The target was a NADAR domain-containing protein from the Patescibacteria group.

Target sequence: MNNQIGFYEGDFYSLSNFSAHEVVIEGVTYATAEHAYQVLKFSDSAQREKIKGAASAWLAREFGQSKKGRVENFDKIAVIKEIMRAKLLQHEDVRAALIKTGDSIILKNHPGDDGFWGCGADGTGQNVMGKIWMELRNEVAGKI

Starting nanobody, numbered sequentially along the chain: EVQLVESGGGLVQAGGSLRLSCVASGISFSSDALAWYRQPPGNERDWVATIGRLVTAPADSVKGRFTVSRDNAKNTLYLQMNSLEPEDTATYYCWDSDHKIWGQGTLVTVSS

The predicted pose of the binder on its target:
Amino acid sequence: MNNQIGFYEGDFYSLSNFSAHEVVIEGVTYATAEHAYQVLKFSDSAQREKIKGAASAWLAREFGQSKKGRVENFDKIAVIKEIMRAKLLQHEDVRAALIKTGDSIILKNHPGDDGFWGCGADGTGQNVMGKIWMELRNEVAGKI
Amino acid sequence: EVQLVESGGGLVQAGGSLRLSCVASGISFSSDALAWYRQPPGNERDWVATIGRLVTAPADSVKGRFTVSRDNAKNTLYLQMNSLEPEDTATYYCWDSDHKIWGQGTLVTVSS
């Protein structure tokens, strides 16, 4: 039996940063986890407001490609993990979905993925985001 | 030697309050993600509350009653427990997610 679950489509899409789950970080509400991630890349207040107000997670990501006004030495893995933890702790349906994955390997299986955050087109990517979900799954199940 | 040591547990009447402390030695909590877990007698360990780098949240079952906080100058994590119920009876454990270290636990017994 193949114990793998890809979360980009289907019943596990709530694990995607693009799902319509608000996250509250340091008292600020973001429309999606993607908005939060892209905002936190920047120190410039105008850029942060532009991203925060983006009409979609896709637009937030697009606005987040700017190289101007970025935080120095941005620890993207630590930041994305804390945003994912916030989402998990703030949404019962996300917790339920994560626990439902059981002991399966969790994959970020987006077709356009470059292989760092997800598994890549050929499935050999680092799957960092899937690994973070598996760590967080253990935390909320008490299996640490 | 690296240790997390919980204290503040004991016997309390339903409706009462307790404050648990967890003091680290041999490491600094700094900006670590820290959490409280509890294990009721004969049951699995449950998550209680987390204070992370960017977010602080209690589990739904204790929301509004328990508050997690930290004092980095004292290298201490706290759990303020109010409106205690018999179902809160458990051994409470401190966890440092970054260093992956458990405390030894402190027993809380809530009598009706």

All structures and effects here came from computational prediction, and none was confirmed by experiment.

Following T50D/G52N/L54E, the nanobody was predicted to bind less tightly than the starting design, which served as the template. The edits made CDR2 more polar and added two negative charges. Neither design had a reliable pose, so no contact could be blamed.

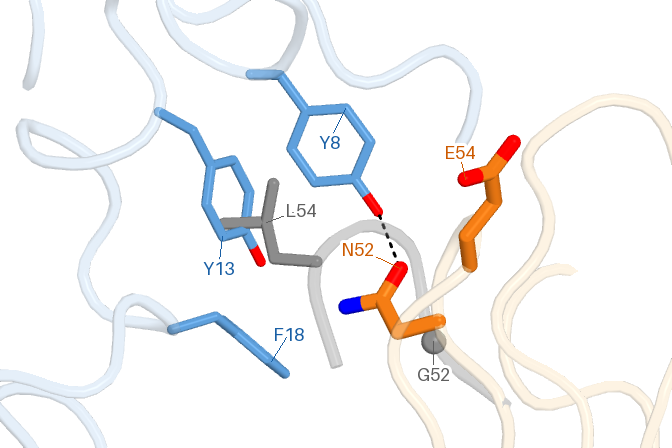
L54E and G52N, with the old binder laid onto the new pose, near target Tyr8, Tyr13 and Phe18; close-ups show old side chains in gray, new ones in orange and target residues in blue. Each close-up shows one of several predicted models, with close polar atoms joined by dashes; the text goes by what most predictions agree on, which may be fewer bonds.

R53N/L54I left the predicted hold on the target looser than the template's. It removed a positive charge from CDR2 and moved the branch of the neighboring side chain closer to the backbone. The binder's placement stayed uncertain, leaving the loss unexplained.

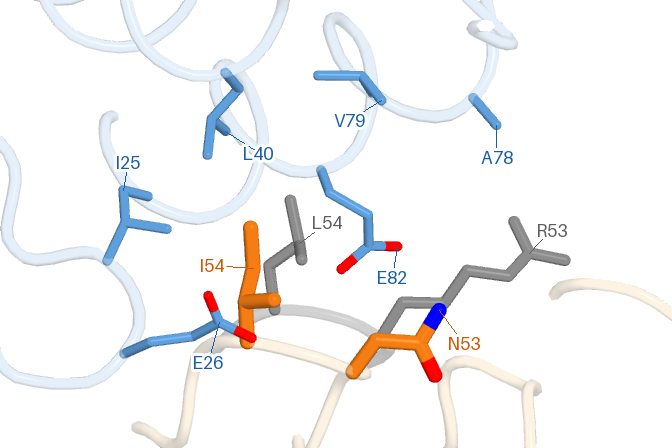
L54I and R53N near target Ile25, Glu26, Leu40 and Glu82.

Versus the template, L54A was predicted to bind worse. Cutting the binder's Leu54 down to a methyl group may have removed useful hydrophobic surface, but there was no trustworthy pose in which to check this.

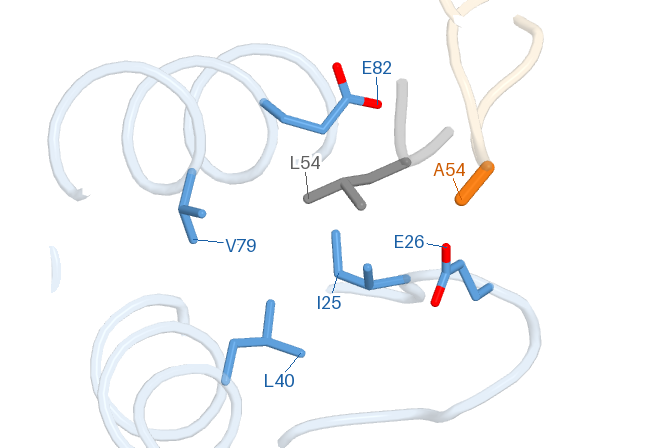
L54A near target Ile25, Glu26, Leu40, Val79 and Glu82.

The computed effect of R53F/L54F/S97P on binding was a reduction from the template. Two aromatic rings entered CDR2, and a proline constrained the backbone of CDR3. With no settled pose and three simultaneous edits, the result said little about any one of them.

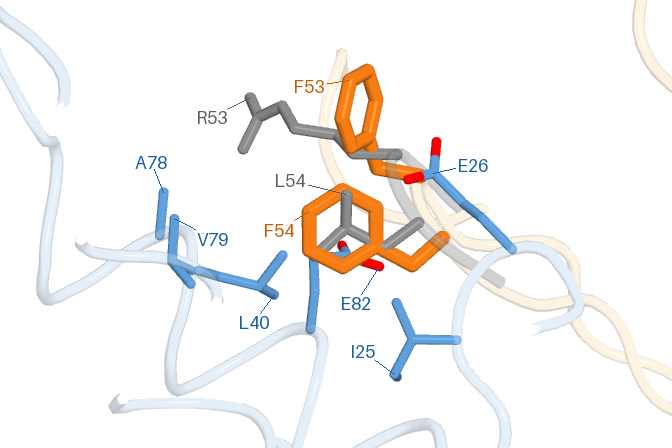
L54F and R53F near target Ile25, Glu26, Leu40 and Glu82.

L54P/V55I was flagged by the prediction as probably looser than the template. Proline removed a backbone NH from CDR2 and restricted the loop, while isoleucine added a little bulk beside it. Again the binder could not be placed with confidence.

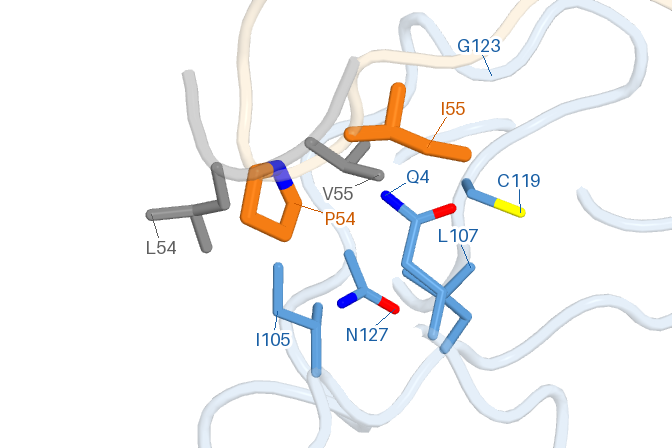
L54P and V55I, with the old binder laid onto the new pose, near target Ile105, Leu107, Cys119 and Asn127.

The substitution R53S roughly matched the template in predicted binding. Where the starting design had offered no dependable contacts, the backbone of the binder's Ser53 now made a hydrogen bond to target Glu82. The long, charged arginine seemed dispensable in this background, but removing it brought no clear gain, and the starting design remained the template.

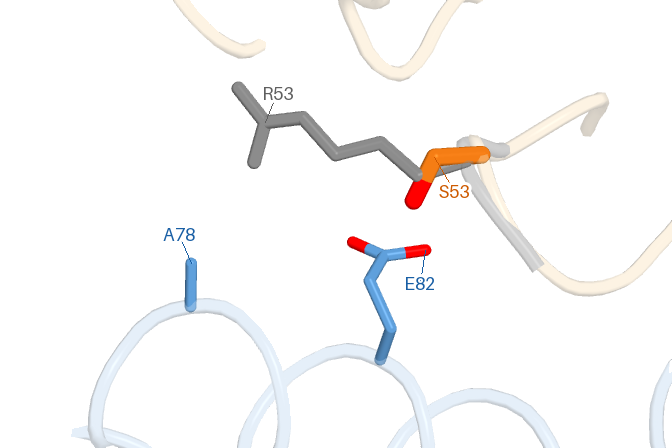
R53S beside target Ala78 and Glu82.

After T50N/L54S/A57T, the binder was expected to bind less tightly than the template. All three edits were in CDR2, and together they gave the loop a more polar surface. No credible pose emerged to account for the drop.

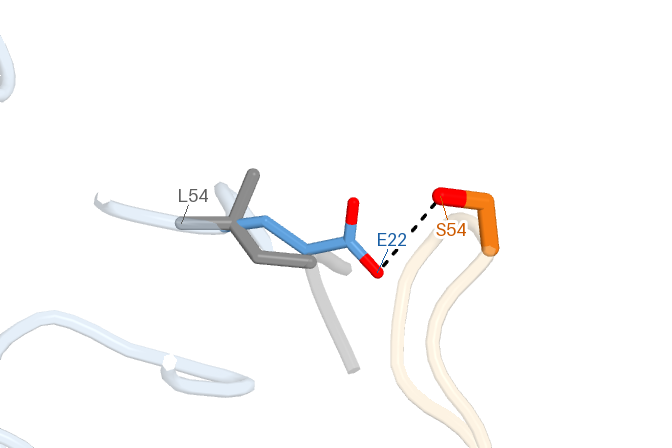
L54S, with the old binder laid onto the new pose, near target Glu22.

S28D/P58E loosened the modelled hold relative to the template. It put one acidic side chain in CDR1 and another in CDR2, the latter replacing a rigid proline. The binding mode was still unresolved, so the cause could not be traced.

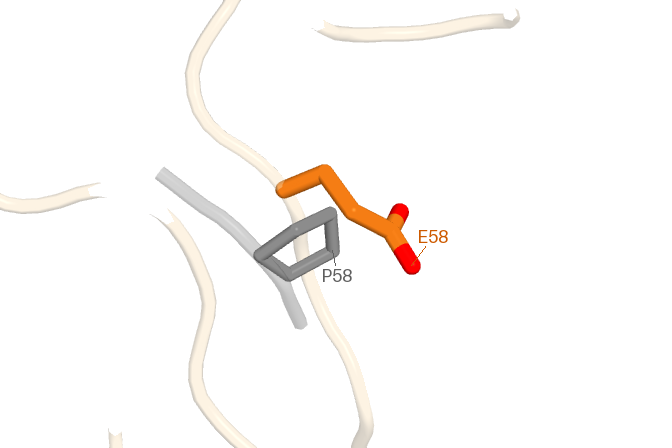
The P58E site, with no target residue close enough to be drawn.

Compared with the template, G52A was predicted to bind far better. The binder now had a defined pose, although its new Ala52 only grazed target Glu82 and Arg85. So light a contact hardly explained so large a gain. Alanine allows fewer backbone conformations than glycine, and it plausibly steadied CDR2 in a shape that fitted the target helix carrying those residues. This mutant became the template.

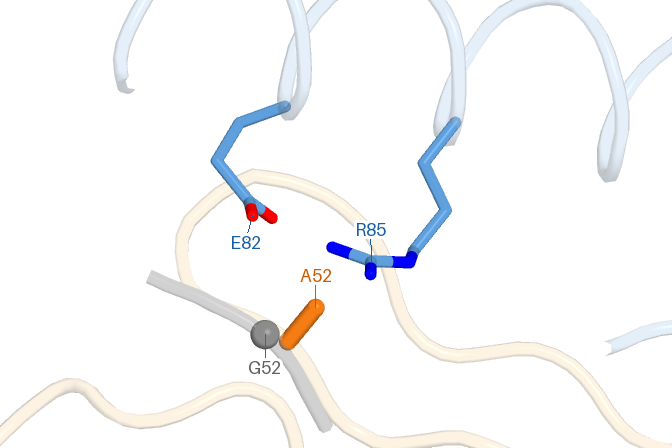
G52A beside target Glu82 and Arg85.

The effect of A33V on predicted binding, judged against the new template, was a reduction. In CDR1, the binder's Ala33 had just brushed target Glu82 and Arg85, whereas Val33 packed against Arg85. The binder's Arg53 also gained a salt bridge with target Glu82, but its Val55 lost its packing on Arg85. The added bulk may have traded one contact with that arginine for another, and a new salt bridge did not ensure a net gain.

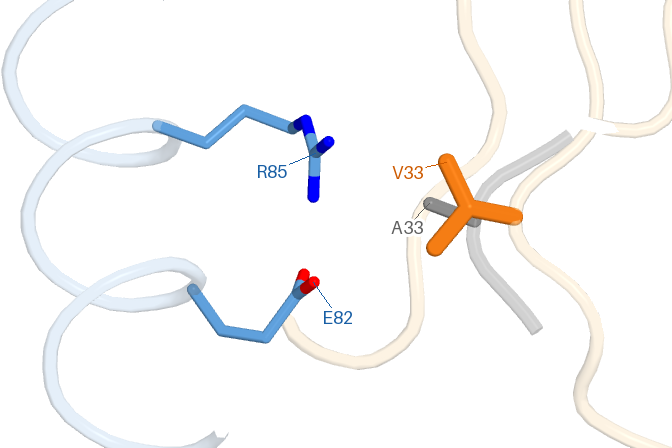
A33V beside target Glu82 and Arg85.

S97A came out of the prediction as probably looser than the template. In CDR3, the binder's Ser97 had formed a hydrogen bond with target Glu139. Alanine had no hydroxyl to offer and made only glancing contact with target Arg85 and Glu139. In this pose, the likely cost was a polar bond lost with no packing to replace it.

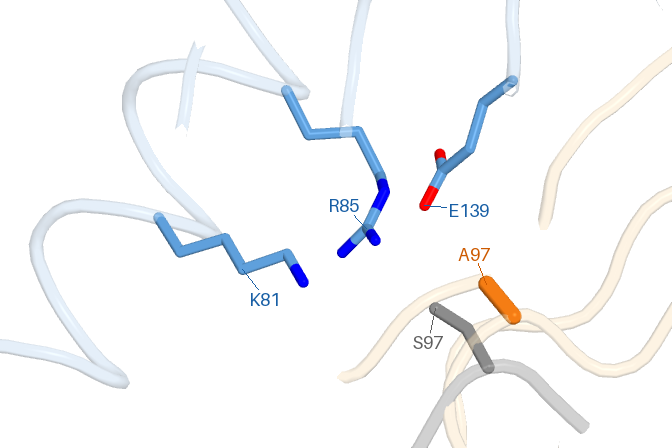
S97A near target Lys81, Arg85 and Glu139.

The pair T50I/R53S fell far short of the template in predicted binding. The binder's Thr50 had rested on target Leu89, and Ile50 reached Arg85 as well. Its Arg53 had packed against target Glu82, while Ser53 only skimmed Glu26 and Glu82. New hydrogen bonds joined the binder's Leu54 and Trp102 to the target backbone at Glu26 and Ile144, respectively. However, binder Val55 came away from target Arg85 and Leu89, and binder Tyr37 from target Gly142. R53S had been neutral in the starting design, which cast some suspicion on crowding by isoleucine, but the arginine could have mattered more once the pose was defined.

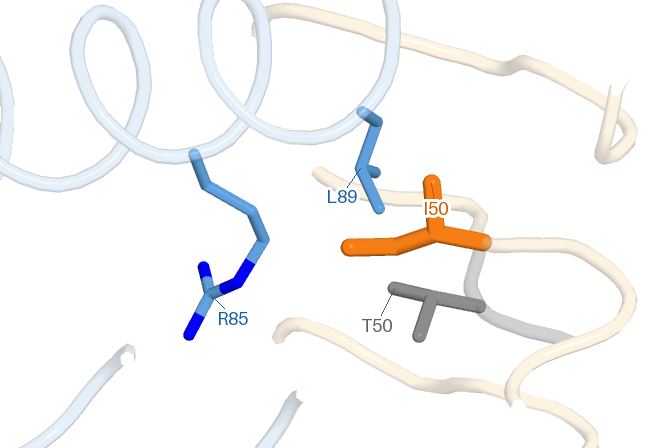
T50I beside target Arg85 and Leu89.

With F29I/A33V/S97A, the binder was predicted to bind more tightly than the template, even though A33V and S97A had each been unfavorable alone. Binder position 29, in CDR1, had no persistent target contact with either side chain. The pose shifted, so that the binder's Val33 packed on target Arg85 and Glu139, and its Ala97 packed on Glu139 in place of the serine's hydrogen bond.

The framework moved too. The binder's Tyr37 gave up target Glu139 and Ile144 to pack on Ala141 and hydrogen-bond to its backbone, and binder Arg45 made a main-chain hydrogen bond with target Lys143. Ile29 may have reshaped CDR1, or the other two edits may have suited each other in the new pose; no mutant separated these possibilities. All three edits were carried into the template.

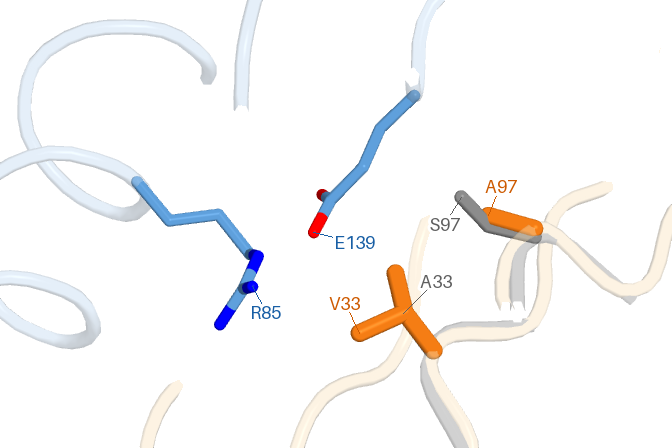
S97A and A33V, with the old binder laid onto the new pose, beside target Arg85 and Glu139.

S30L/V33A/P58E left the computed hold far looser than the template's, and the pose became unreliable. The binder's Ser30 and Pro58 had made no lasting target contacts, whereas its Val33 had packed on target Arg85 and Glu139. Losing that packing was one plausible cause, though changes in loop shape from the other edits could not be excluded.

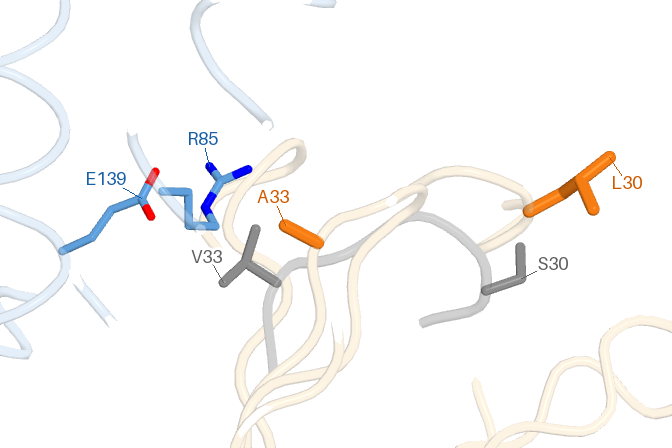
V33A and S30L near target Arg85 and Glu139.

Against the template, L54I/A57G was modelled to bind far worse. The binder's Ile54 kept the leucine's packing on target Ile25, Glu26 and Glu82 but lost its main-chain hydrogen bond with Glu26. Binder Ala57 had packed on target Leu89, which Gly57 scarcely reached. As the pose shifted, binder Tyr37 returned from target Ala141 to Glu139 and Ile144, and binder Arg45 lost its bond to target Lys143. Thinner cover over Leu89 and a more flexible CDR2 were reasonable explanations, but the two edits were not separated.

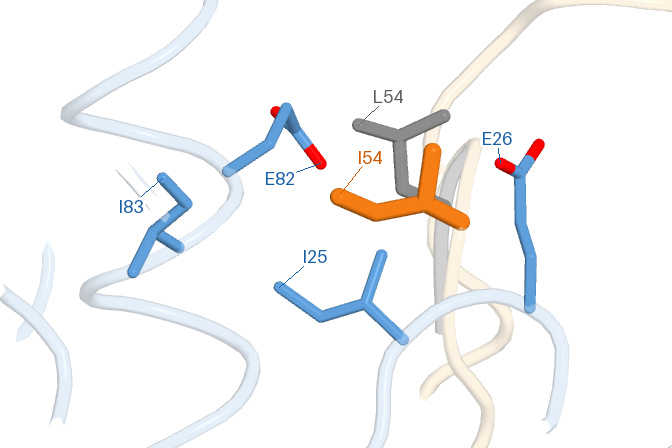
L54I beside target Ile25, Glu26, Glu82 and Ile83.

For D32S/V55A/P58Q, the predicted effect on binding was a large reduction from the template. Binder positions 32 and 58 had no consistent target contact before or after, and Ala55 still packed on target Ala86 as the valine had. The pose moved, giving the backbone of binder Thr56 a hydrogen bond to target Gln90 but pulling binder Tyr37 off target Ala141 and Gly142. The damage thus appeared to be indirect, perhaps passed from altered loops to the framework contacts.

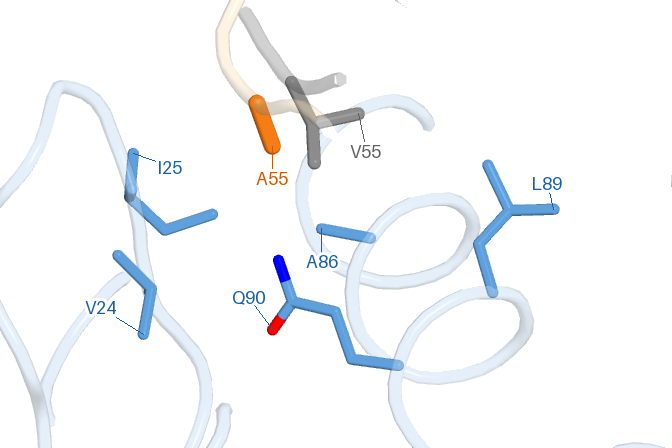
V55A near target Val24, Ile25, Ala86, Leu89 and Gln90.

A97Y was flagged as probably far looser than the template in predicted binding. The binder's Ala97 had sat against target Glu139, and with tyrosine there the complex no longer had a dependable pose. Both serine and alanine had been compatible with a defined interface, suggesting that this site lacked room for an aromatic ring.

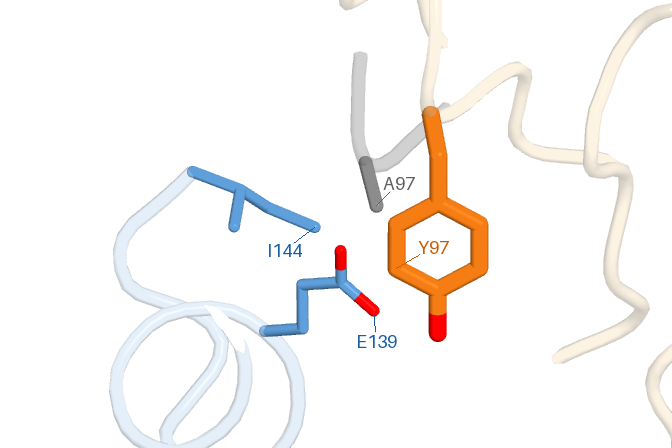
A97Y near target Glu139 and Ile144.

The set V33T/L54F outperformed the template in predicted binding. The binder's Thr33 only lightly touched target Glu82 and Arg85, giving up the valine's packing on Arg85 and Glu139. Its Phe54 lost the main-chain hydrogen bond with target Glu26, but kept the packing on Ile25, Glu26 and Glu82 and extended it to Leu40 and Ile83. In the shifted pose, binder Trp47 gained target Val140, and binder Tyr37 left Ala141 to hydrogen-bond with the backbone of target Glu139 and pack on Ile144. Binder Arg45 lost its bond to target Lys143.

Fuller occupation of a hydrophobic pocket by the ring was an appealing explanation, although L54F was never tested alone and had earlier been part of an unfavorable set, before Ala52 was present. Similar losses of main-chain bonds had accompanied L54I/A57G, so those bonds were evidently not essential. Both edits were kept.

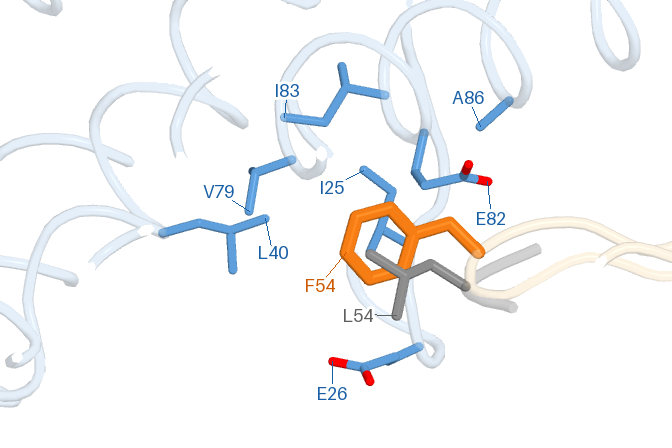
L54F among target Ile25, Glu26, Leu40, Val79, Glu82, Ile83 and Ala86.

This last mutant was the best overall. It carried F29I/A33T/G52A/L54F/S97A relative to the start, had a confidently modelled interface, and was predicted to bind far better than the starting design.

Final sequence: EVQLVESGGGLVQAGGSLRLSCVASGISISSDTLAWYRQPPGNERDWVATIARFVTAPADSVKGRFTVSRDNAKNTLYLQMNSLEPEDTATYYCWDADHKIWGQGTLVTVSS

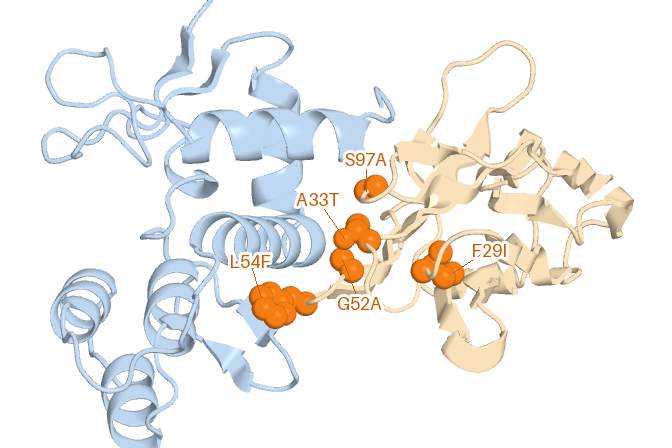
The whole final complex, with the target in pale blue, the binder in pale orange and side chains that differ from the start as orange spheres.

The predictions favored a binder that covered the target helix from Glu82 to Leu89 with CDR2 and held the target's C-terminal stretch largely with framework aromatics. In CDR2, they favored alanine over glycine at position 52, the only gain isolated to a single edit. The best design also had a large hydrophobic side chain, Phe54, against target Ile25, Leu40 and Ile83, with Arg53 lying on target Glu82. Its compact Thr50, Val55 and Ala57 gathered around target Leu89. Beyond CDR2, binder Tyr37, Trp47, Trp95 and Trp102 covered target Glu139, Val140, Gly142 and Ile144. Binder Asp60 formed a salt bridge with target Arg95, despite lying near the like charge of target Glu92.

Binder positions 33 and 97 suited small side chains, with the preferred choice depending on the accompanying edits. The predictions argued against a bulky ring at 97 and, less directly, against sets that shrank Val55 or Ala57, enlarged Thr50, replaced Pro58, or made position 54 small or polar. New hydrogen bonds and salt bridges did not rescue mutants that lost packing elsewhere, so the models favored a well-seated CDR2 and continuous packing over any one added polar contact.